The target is the RNA polymerase sigma-70 factor from Sphingobacterium.

Target sequence: MKSENTIIVDFKTPNDFEVLYGNTSEQLFNIIFKQVRDHAITEELVQNIYLRLWERRFEIQLSIPIQHYLNRAAKLAALDYLKTNNRRNIHLKQLYIEQEESDNVTEKTVFFRDLKKRIHAITDQLPPKCRTVFVMSREQGLNTRTISQRLSIAEKTVEAHLTKALKAIKNSIDRKI

Starting minibinder sequence: GMSREEQEQELNDFANYFYDLQMDLNQLSLDEGEITPEEFERNAERYKQIRMEMKQVGYTRKARAAAQ

Computed backbone of the complex, before any changes:
Amino acid sequence: MKSENTIIVDFKTPNDFEVLYGNTSEQLFNIIFKQVRDHAITEELVQNIYLRLWERRFEIQLSIPIQHYLNRAAKLAALDYLKTNNRRNIHLKQLYIEQEESDNVTEKTVFFRDLKKRIHAITDQLPPKCRTVFVMSREQGLNTRTISQRLSIAEKTVEAHLTKALKAIKNSIDRKI
Amino acid sequence: GMSREEQEQELNDFANYFYDLQMDLNQLSLDEGEITPEEFERNAERYKQIRMEMKQVGYTRKARAAAQ
């Protein structure tokens, strides 16, 4: 339950800043969470708003109530986060947009099937023992102990085969032309 | 072809598999000193975002269908 505050709240001392944070942070969290829908990311964005306010506390001169300033900062932080993450996933995001516009489930299925096929082709080129252990571990979900028992080899040997398989896969991806 | 439910399950399974594989490669690169801890974390965030987008391919279609 939020208490009523004065229209002007000082935030230049540590004690005043803590009072501001306590009175306002829940509302900022709710504003951001409605857009972002991720608790940990929302907490980070809220913390960044207050960090920037504290760092610039002697430079900021407000002509509006601090609550209005913070609410705007929260809305902008949420929008900026969504735009930045959209750019990081432009290839997959663009593919989703194209399939949504066409409304063609077959195109989405073909894209992901091709990606899966490429990964399987790389893993099919693994040395036989490494491929067997990799498939059992990563495709069948068997743990090291179960693989050790089924193949009658030490758990350390299973781990060595997995490491060798991962190195081979990494080298195949890194040698792209 | 596959039913819509089967296509969504296949996408979900592949998204998790792809994420796990990329994180295994990410950890190997870190352990061998080929990337910094900062690069590892940046890569991890990218792979999490890709997994989320793969799983959400069907969500937009369900929301549009429900709005009609």

All structures, and all judgments of whether a mutation strengthens, weakens or maintains binding, are computed rather than measured.

The first design combines L21A and R61K in the binder, whose Leu21 (helix 1) rests against target Phe134 and Ile169 and whose Arg61 (helix 2) meets target Val105. It ranks lower than the starting sequence, which remains the working design. No reliable complex is obtained. Alanine probably leaves a hydrophobic patch uncovered, although the two effects cannot be separated.

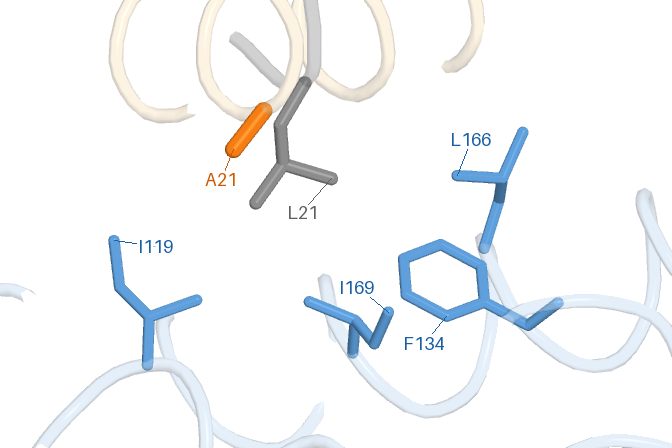
L21A on the earlier pose near target Phe134 and Ile169, with the old side chain gray, the new one orange and target residues blue. Dashes in these pictures mark polar contacts in a single prediction; the text follows the consensus of the predictions, so the two can differ.

Q22M and Q49E replace a helix 1 glutamine with no stable partner and a helix 2 glutamine that grazes target Asn89. The pair is predicted to be advantageous and enters the working design. Binder Met22 only brushes target Ile173, and Glu49 makes no lasting contact, so the interface offers little explanation.

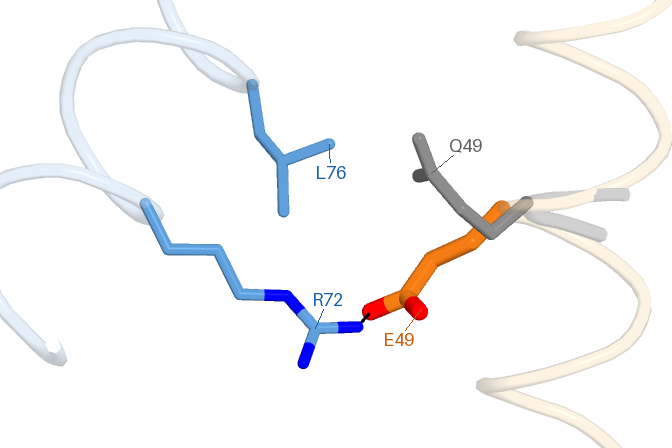
Q49E near target Arg72 and Leu76, with the previous binder superposed on the new pose.

L25K alters a leucine lying against target Leu166 and Lys170, and M54I a methionine on target Phe112. This design ranks far lower and is set aside. It cannot be placed on the target with confidence. One plausible cause is a positive charge introduced into a nonpolar contact, next to a target lysine.

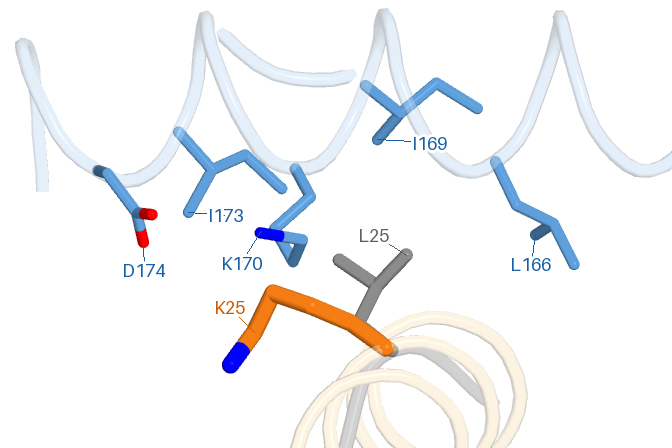
L25K on the earlier pose, beside target Leu166, Ile169 and Lys170.

L11F changes a helix 1 leucine that also contacts target Phe112. The result is expected to be a stronger binder and becomes the working design. Binder Phe11 lies against target Arg113, suggesting that a broad aromatic ring covers this part of the target helix better than leucine does.

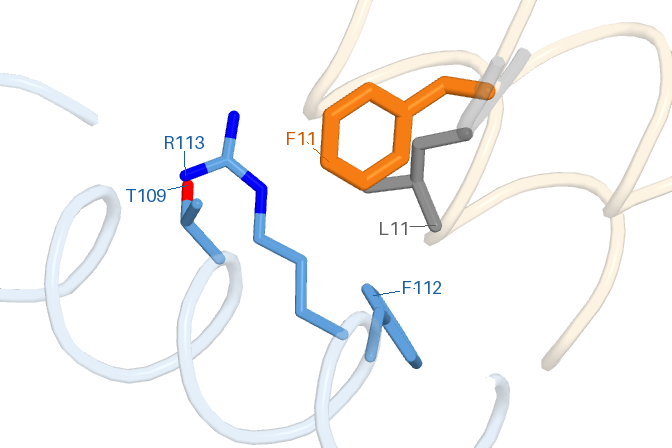
L11F among target Thr109, Phe112 and Arg113.

M54I is next paired with R64N, at helix 2 positions that touch target Phe112 and Val105, respectively. The combination is predicted to be tolerated, and the working design is unchanged. In a shifted pose, binder Ile54 still meets target Phe112, Asn64 has no stable partner, and Glu10 loses its salt bridge to target Lys116. Tolerance of isoleucine here points to L25K as the likelier cause of the earlier drop.

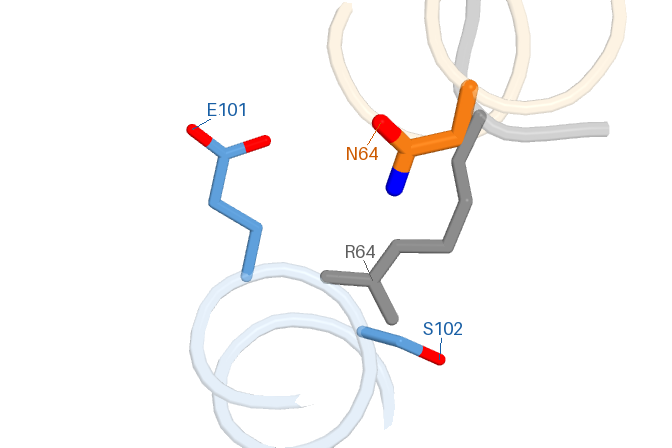
R64N near target Glu101 and Ser102, with the previous binder superposed on the new pose.

F11Y adds a hydroxyl to the ring beside target Arg113, while E53D shortens a helix 2 glutamate resting on target Phe112. The design ranks about the same and is not adopted. The pose shifts, with binder Tyr11 skimming target Thr109 and Asp53 staying on target Phe112. Either aromatic ring seems acceptable at position 11.

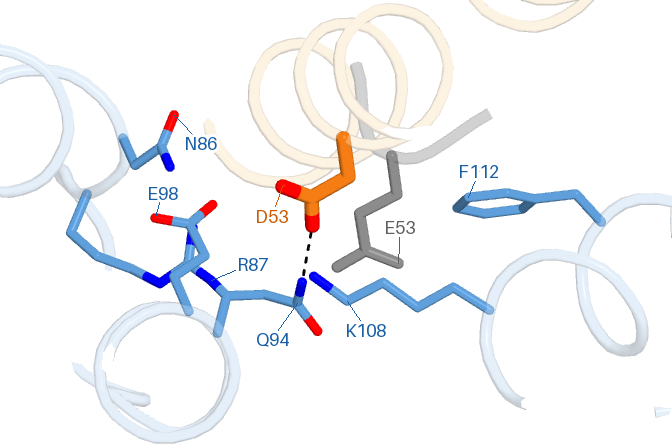
E53D with surrounding target residues, including Lys108 and Phe112.

F18R and E53R put arginine in place of a helix 1 phenylalanine seated on target Leu115 and Ile119 and the glutamate next to target Phe112. Together they are predicted to be severely damaging, and neither is kept. No dependable pose emerges. Binder Arg18 would bring charge onto a hydrophobic surface, and Arg53 could repel target Lys108; either may contribute.

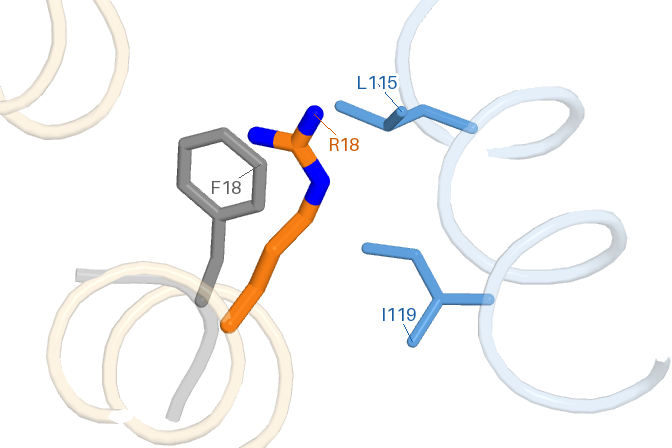
F18R on the earlier pose, facing target Leu115 and Ile119.

Q56N shortens a helix 2 glutamine that has no persistent target contact. Predicted binding is essentially unchanged, so the working design stands. Binder Asn56 is likewise unengaged, which fits the neutral result, although Phe11 picks up contacts with target Thr109 and Phe112.

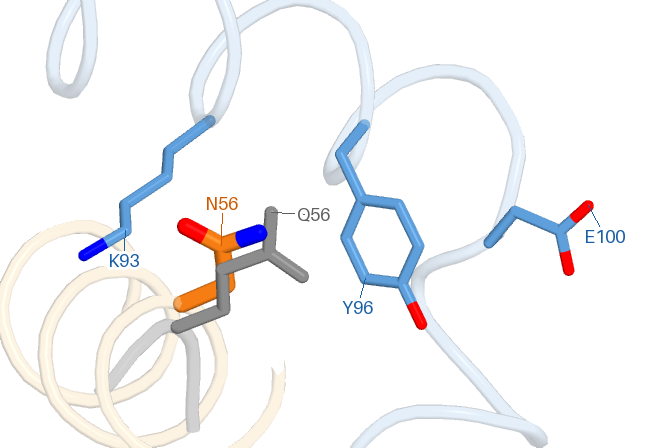
Q56N with target Lys93, Tyr96 and Glu100.

L25I changes the branching of the side chain that meets target Leu166 and Lys170. It is predicted to be tolerated but is not carried forward. With some movement of the binder, Ile25 keeps both partners and also reaches target Ile169. Considered alongside the lysine variant, this suggests that hydrophobicity matters more here than exact shape.

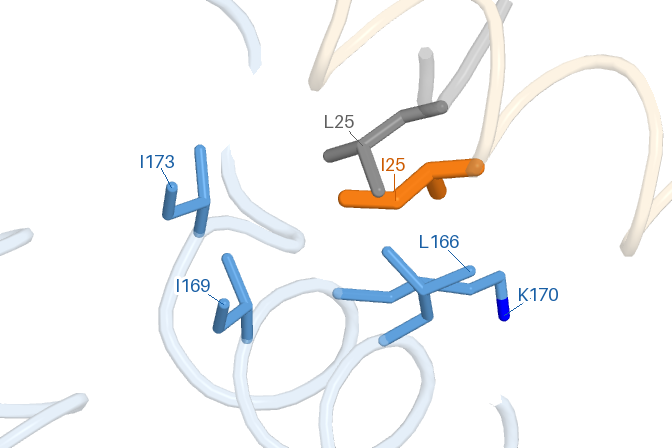
L25I among target Leu166, Ile169, Lys170 and Ile173.

S29A removes the hydroxyl from a helix 1 serine in glancing contact with target Lys170. The variant ranks level with the working design, which is retained. Alanine touches that lysine just as lightly, so the hydroxyl appears dispensable.

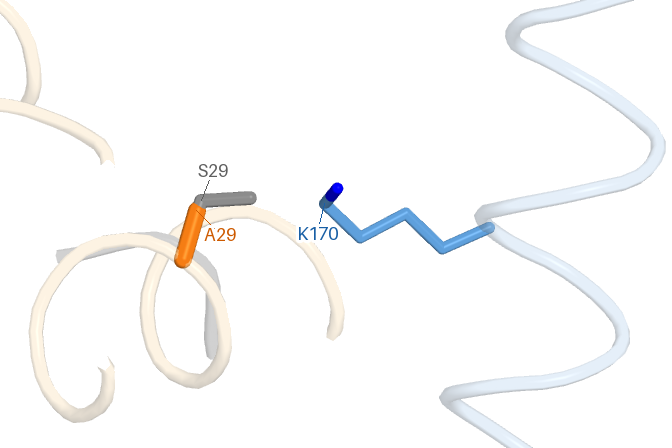
S29A beside target Lys170.

E49Q restores glutamine at a position with no stable partner, and R61I replaces an arginine that now lies on target Thr109, close to target Arg113. This design ranks higher, and both mutations are kept. Binder Gln49 remains unengaged, while Ile61 lightly touches target Val105 and Thr109. As the pose adjusts, binder Gln7 forms a hydrogen bond to target Arg113, and Phe11 gains target Thr109 and Phe112. Relief of repulsion between the arginines is a reasonable explanation, though R61I is not tested alone.

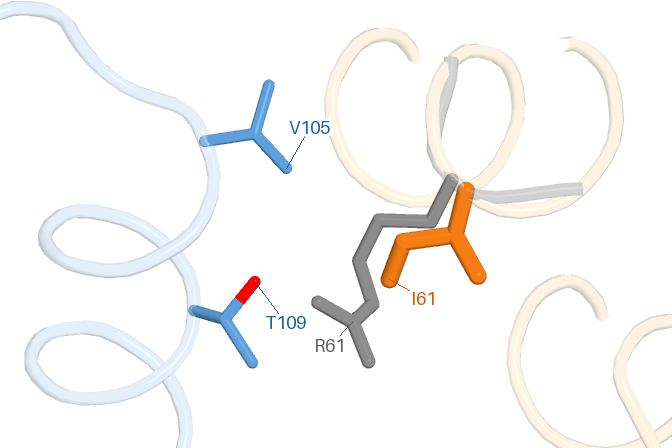
R61I near target Val105 and Thr109, with the previous binder superposed on the new pose.

M54A trims the methionine on target Phe112, and V57L enlarges a helix 2 valine set among target Lys108, Thr109 and Phe112. A weaker binder is expected, and the pair is dropped. Both positions keep their partners and binder Leu57 adds target Val105, but the pose moves, and binder Gln7, Glu53 and Thr60 lose contacts with target Arg113, Phe112 and Val105, respectively. Redistributing bulk may spoil the fit of helix 2.

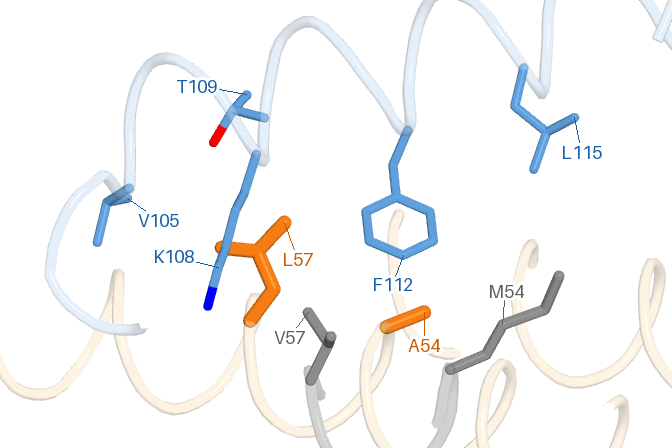
V57L and M54A with target Val105, Lys108, Thr109 and Phe112.

R4A in helix 1 and N43A in helix 2 replace residues that make no sustained contact with the target. The pair is predicted to be advantageous and joins the working design. The pose shifts, but neither alanine engages the target, so direct contacts do not explain the gain. Alanine's preference for helices may play a part.

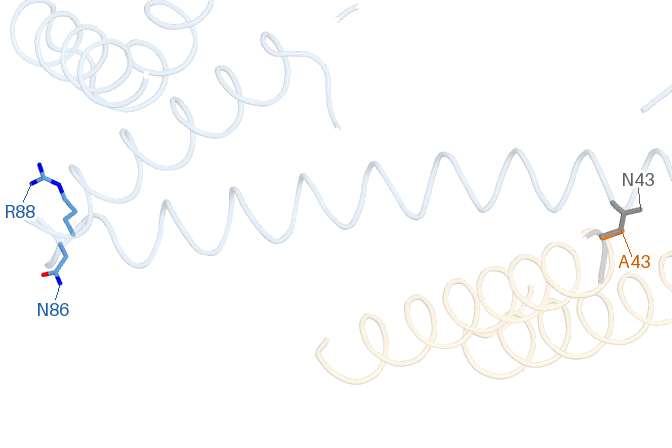
N43A with target Asn86 and Arg88.

F14R and Y17L remove two rings from helix 1, the first spanning target Leu115, Lys116 and Ile119 and the second lying against target Glu139. The design is expected to be a much weaker binder and is discarded. It adopts a different pose, in which binder Arg14 retains only target Lys116 and Leu17 scarcely reaches target Arg138. Lost hydrophobic packing is the likely reason, with each mutation's share unresolved.

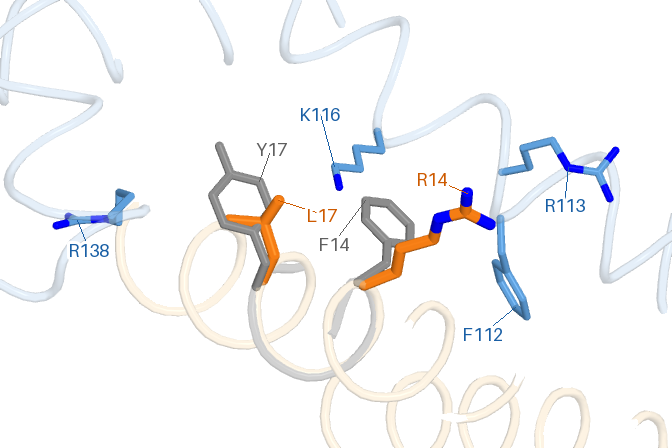
F14R and Y17L near target Phe112, Arg113, Lys116 and Arg138, with the previous binder superposed on the new pose.

E8K reverses the charge of a helix 1 residue with no regular target partner. The ranking holds steady, and the working design keeps glutamate. Despite a shift in pose, lysine also stays clear of the target, which probably explains why either charge is accepted.

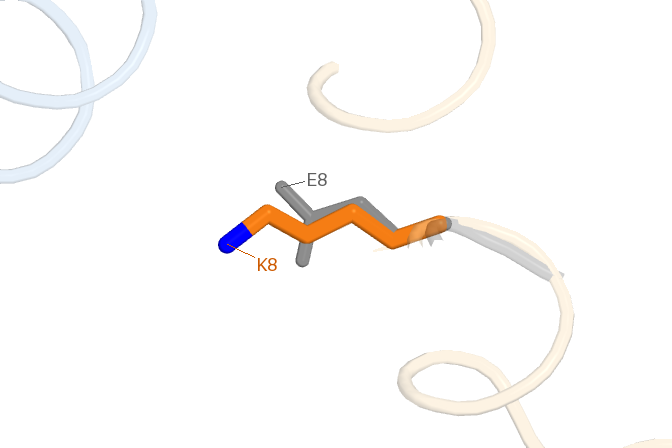
E8K, with the previous binder superposed on the new pose and no target residue near enough to draw.

F11P substitutes proline for the ring now covering target Thr109, Phe112 and Arg113. The mutation is predicted to be highly damaging and is rejected. Proline makes no stable contact, and in the shifted pose binder Gln7 and Glu10 lose target Arg113, while Phe14 loses target Leu115. Besides removing the ring, proline probably distorts helix 1, since it cannot donate a backbone hydrogen bond.

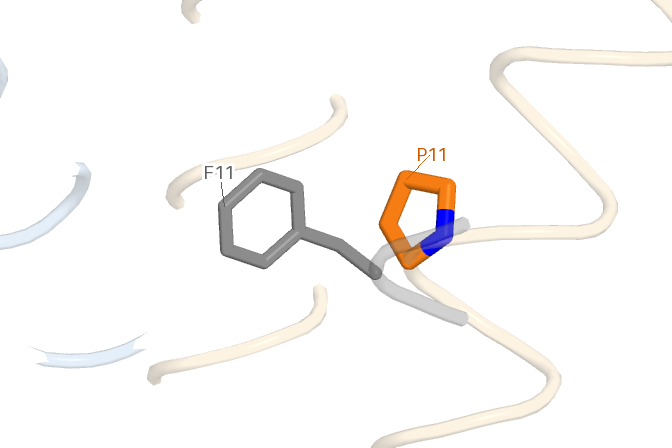
F11P, with the previous binder superposed on the new pose and no target residue within drawing range.

E10W replaces a helix 1 glutamate that forms salt bridges with target Arg113 and Lys116, and R64L the arginine on target Val105. The pair is predicted to be tolerated and is not retained. Binder Trp10 lies along the same two basic residues, Leu64 meets target Glu98 and Ser102, and Phe11 loses target Arg113. New packing may offset the missing salt bridges.

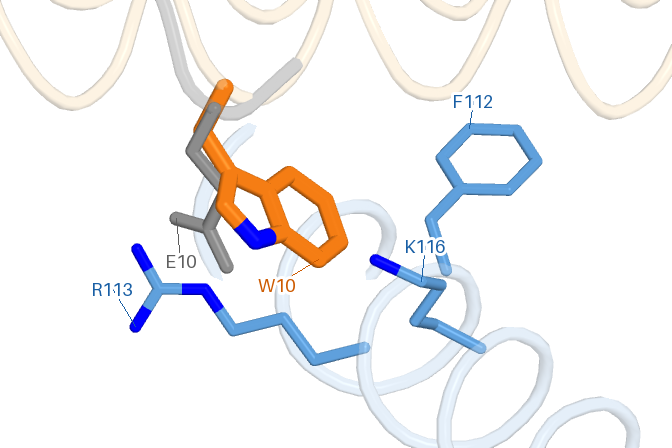
E10W beside target Phe112, Arg113 and Lys116.

E10N exchanges the same glutamate, paired with target Arg113 and Lys116, for a short neutral amide. It ranks about equally, leaving the working design in place. Binder Asn10 has no lasting contact, while Leu25 gains target Ile169 and Ser29 forms a hydrogen bond to target Lys170. These salt bridges therefore seem to add little, even when no bulky residue takes their place.

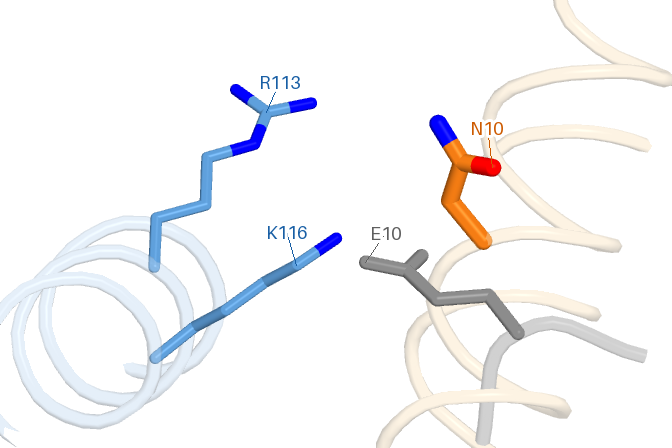
E10N beside target Arg113 and Lys116.

The best design overall carries R4A, L11F, Q22M, N43A and R61I. It ranks far higher than the starting sequence, and its interface is predicted with confidence.

Final sequence: GMSAEEQEQEFNDFANYFYDLMMDLNQLSLDEGEITPEEFERAAERYKQIRMEMKQVGYTIKARAAAQ

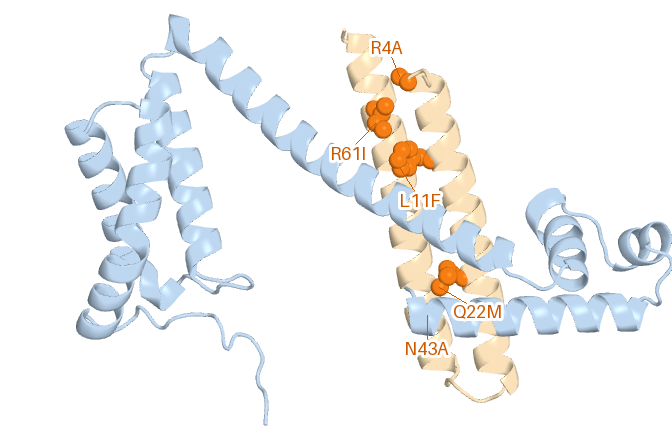
The final complex, with the target pale blue, the binder pale orange and side chains that differ from the start as orange spheres.

The predictions favor a continuous hydrophobic face on binder helix 1. It comprises an aromatic residue at position 11 against target Thr109, Phe112 and Arg113, phenylalanines at 14 and 18 over target Leu115 and Ile119, and aliphatic residues at 21, 25 and 28 along target Phe134, Leu166 and Ile169. At its edge, binder Asp24, Glu32 and Glu34 pair with target Arg138, Lys167 and Lys170, although these positions and position 28 are not varied. On helix 2, the favored arrangement is methionine or isoleucine at 54 with valine at 57 around target Phe112, and probably an uncharged residue at 61. Binder positions 8, 10, 29, 56 and 64 appear permissive. The predictions argue against positive charge or truncation within the hydrophobic face, proline in helix 1, and trading bulk from position 54 to 57, with the caution that much of this evidence comes from paired mutations.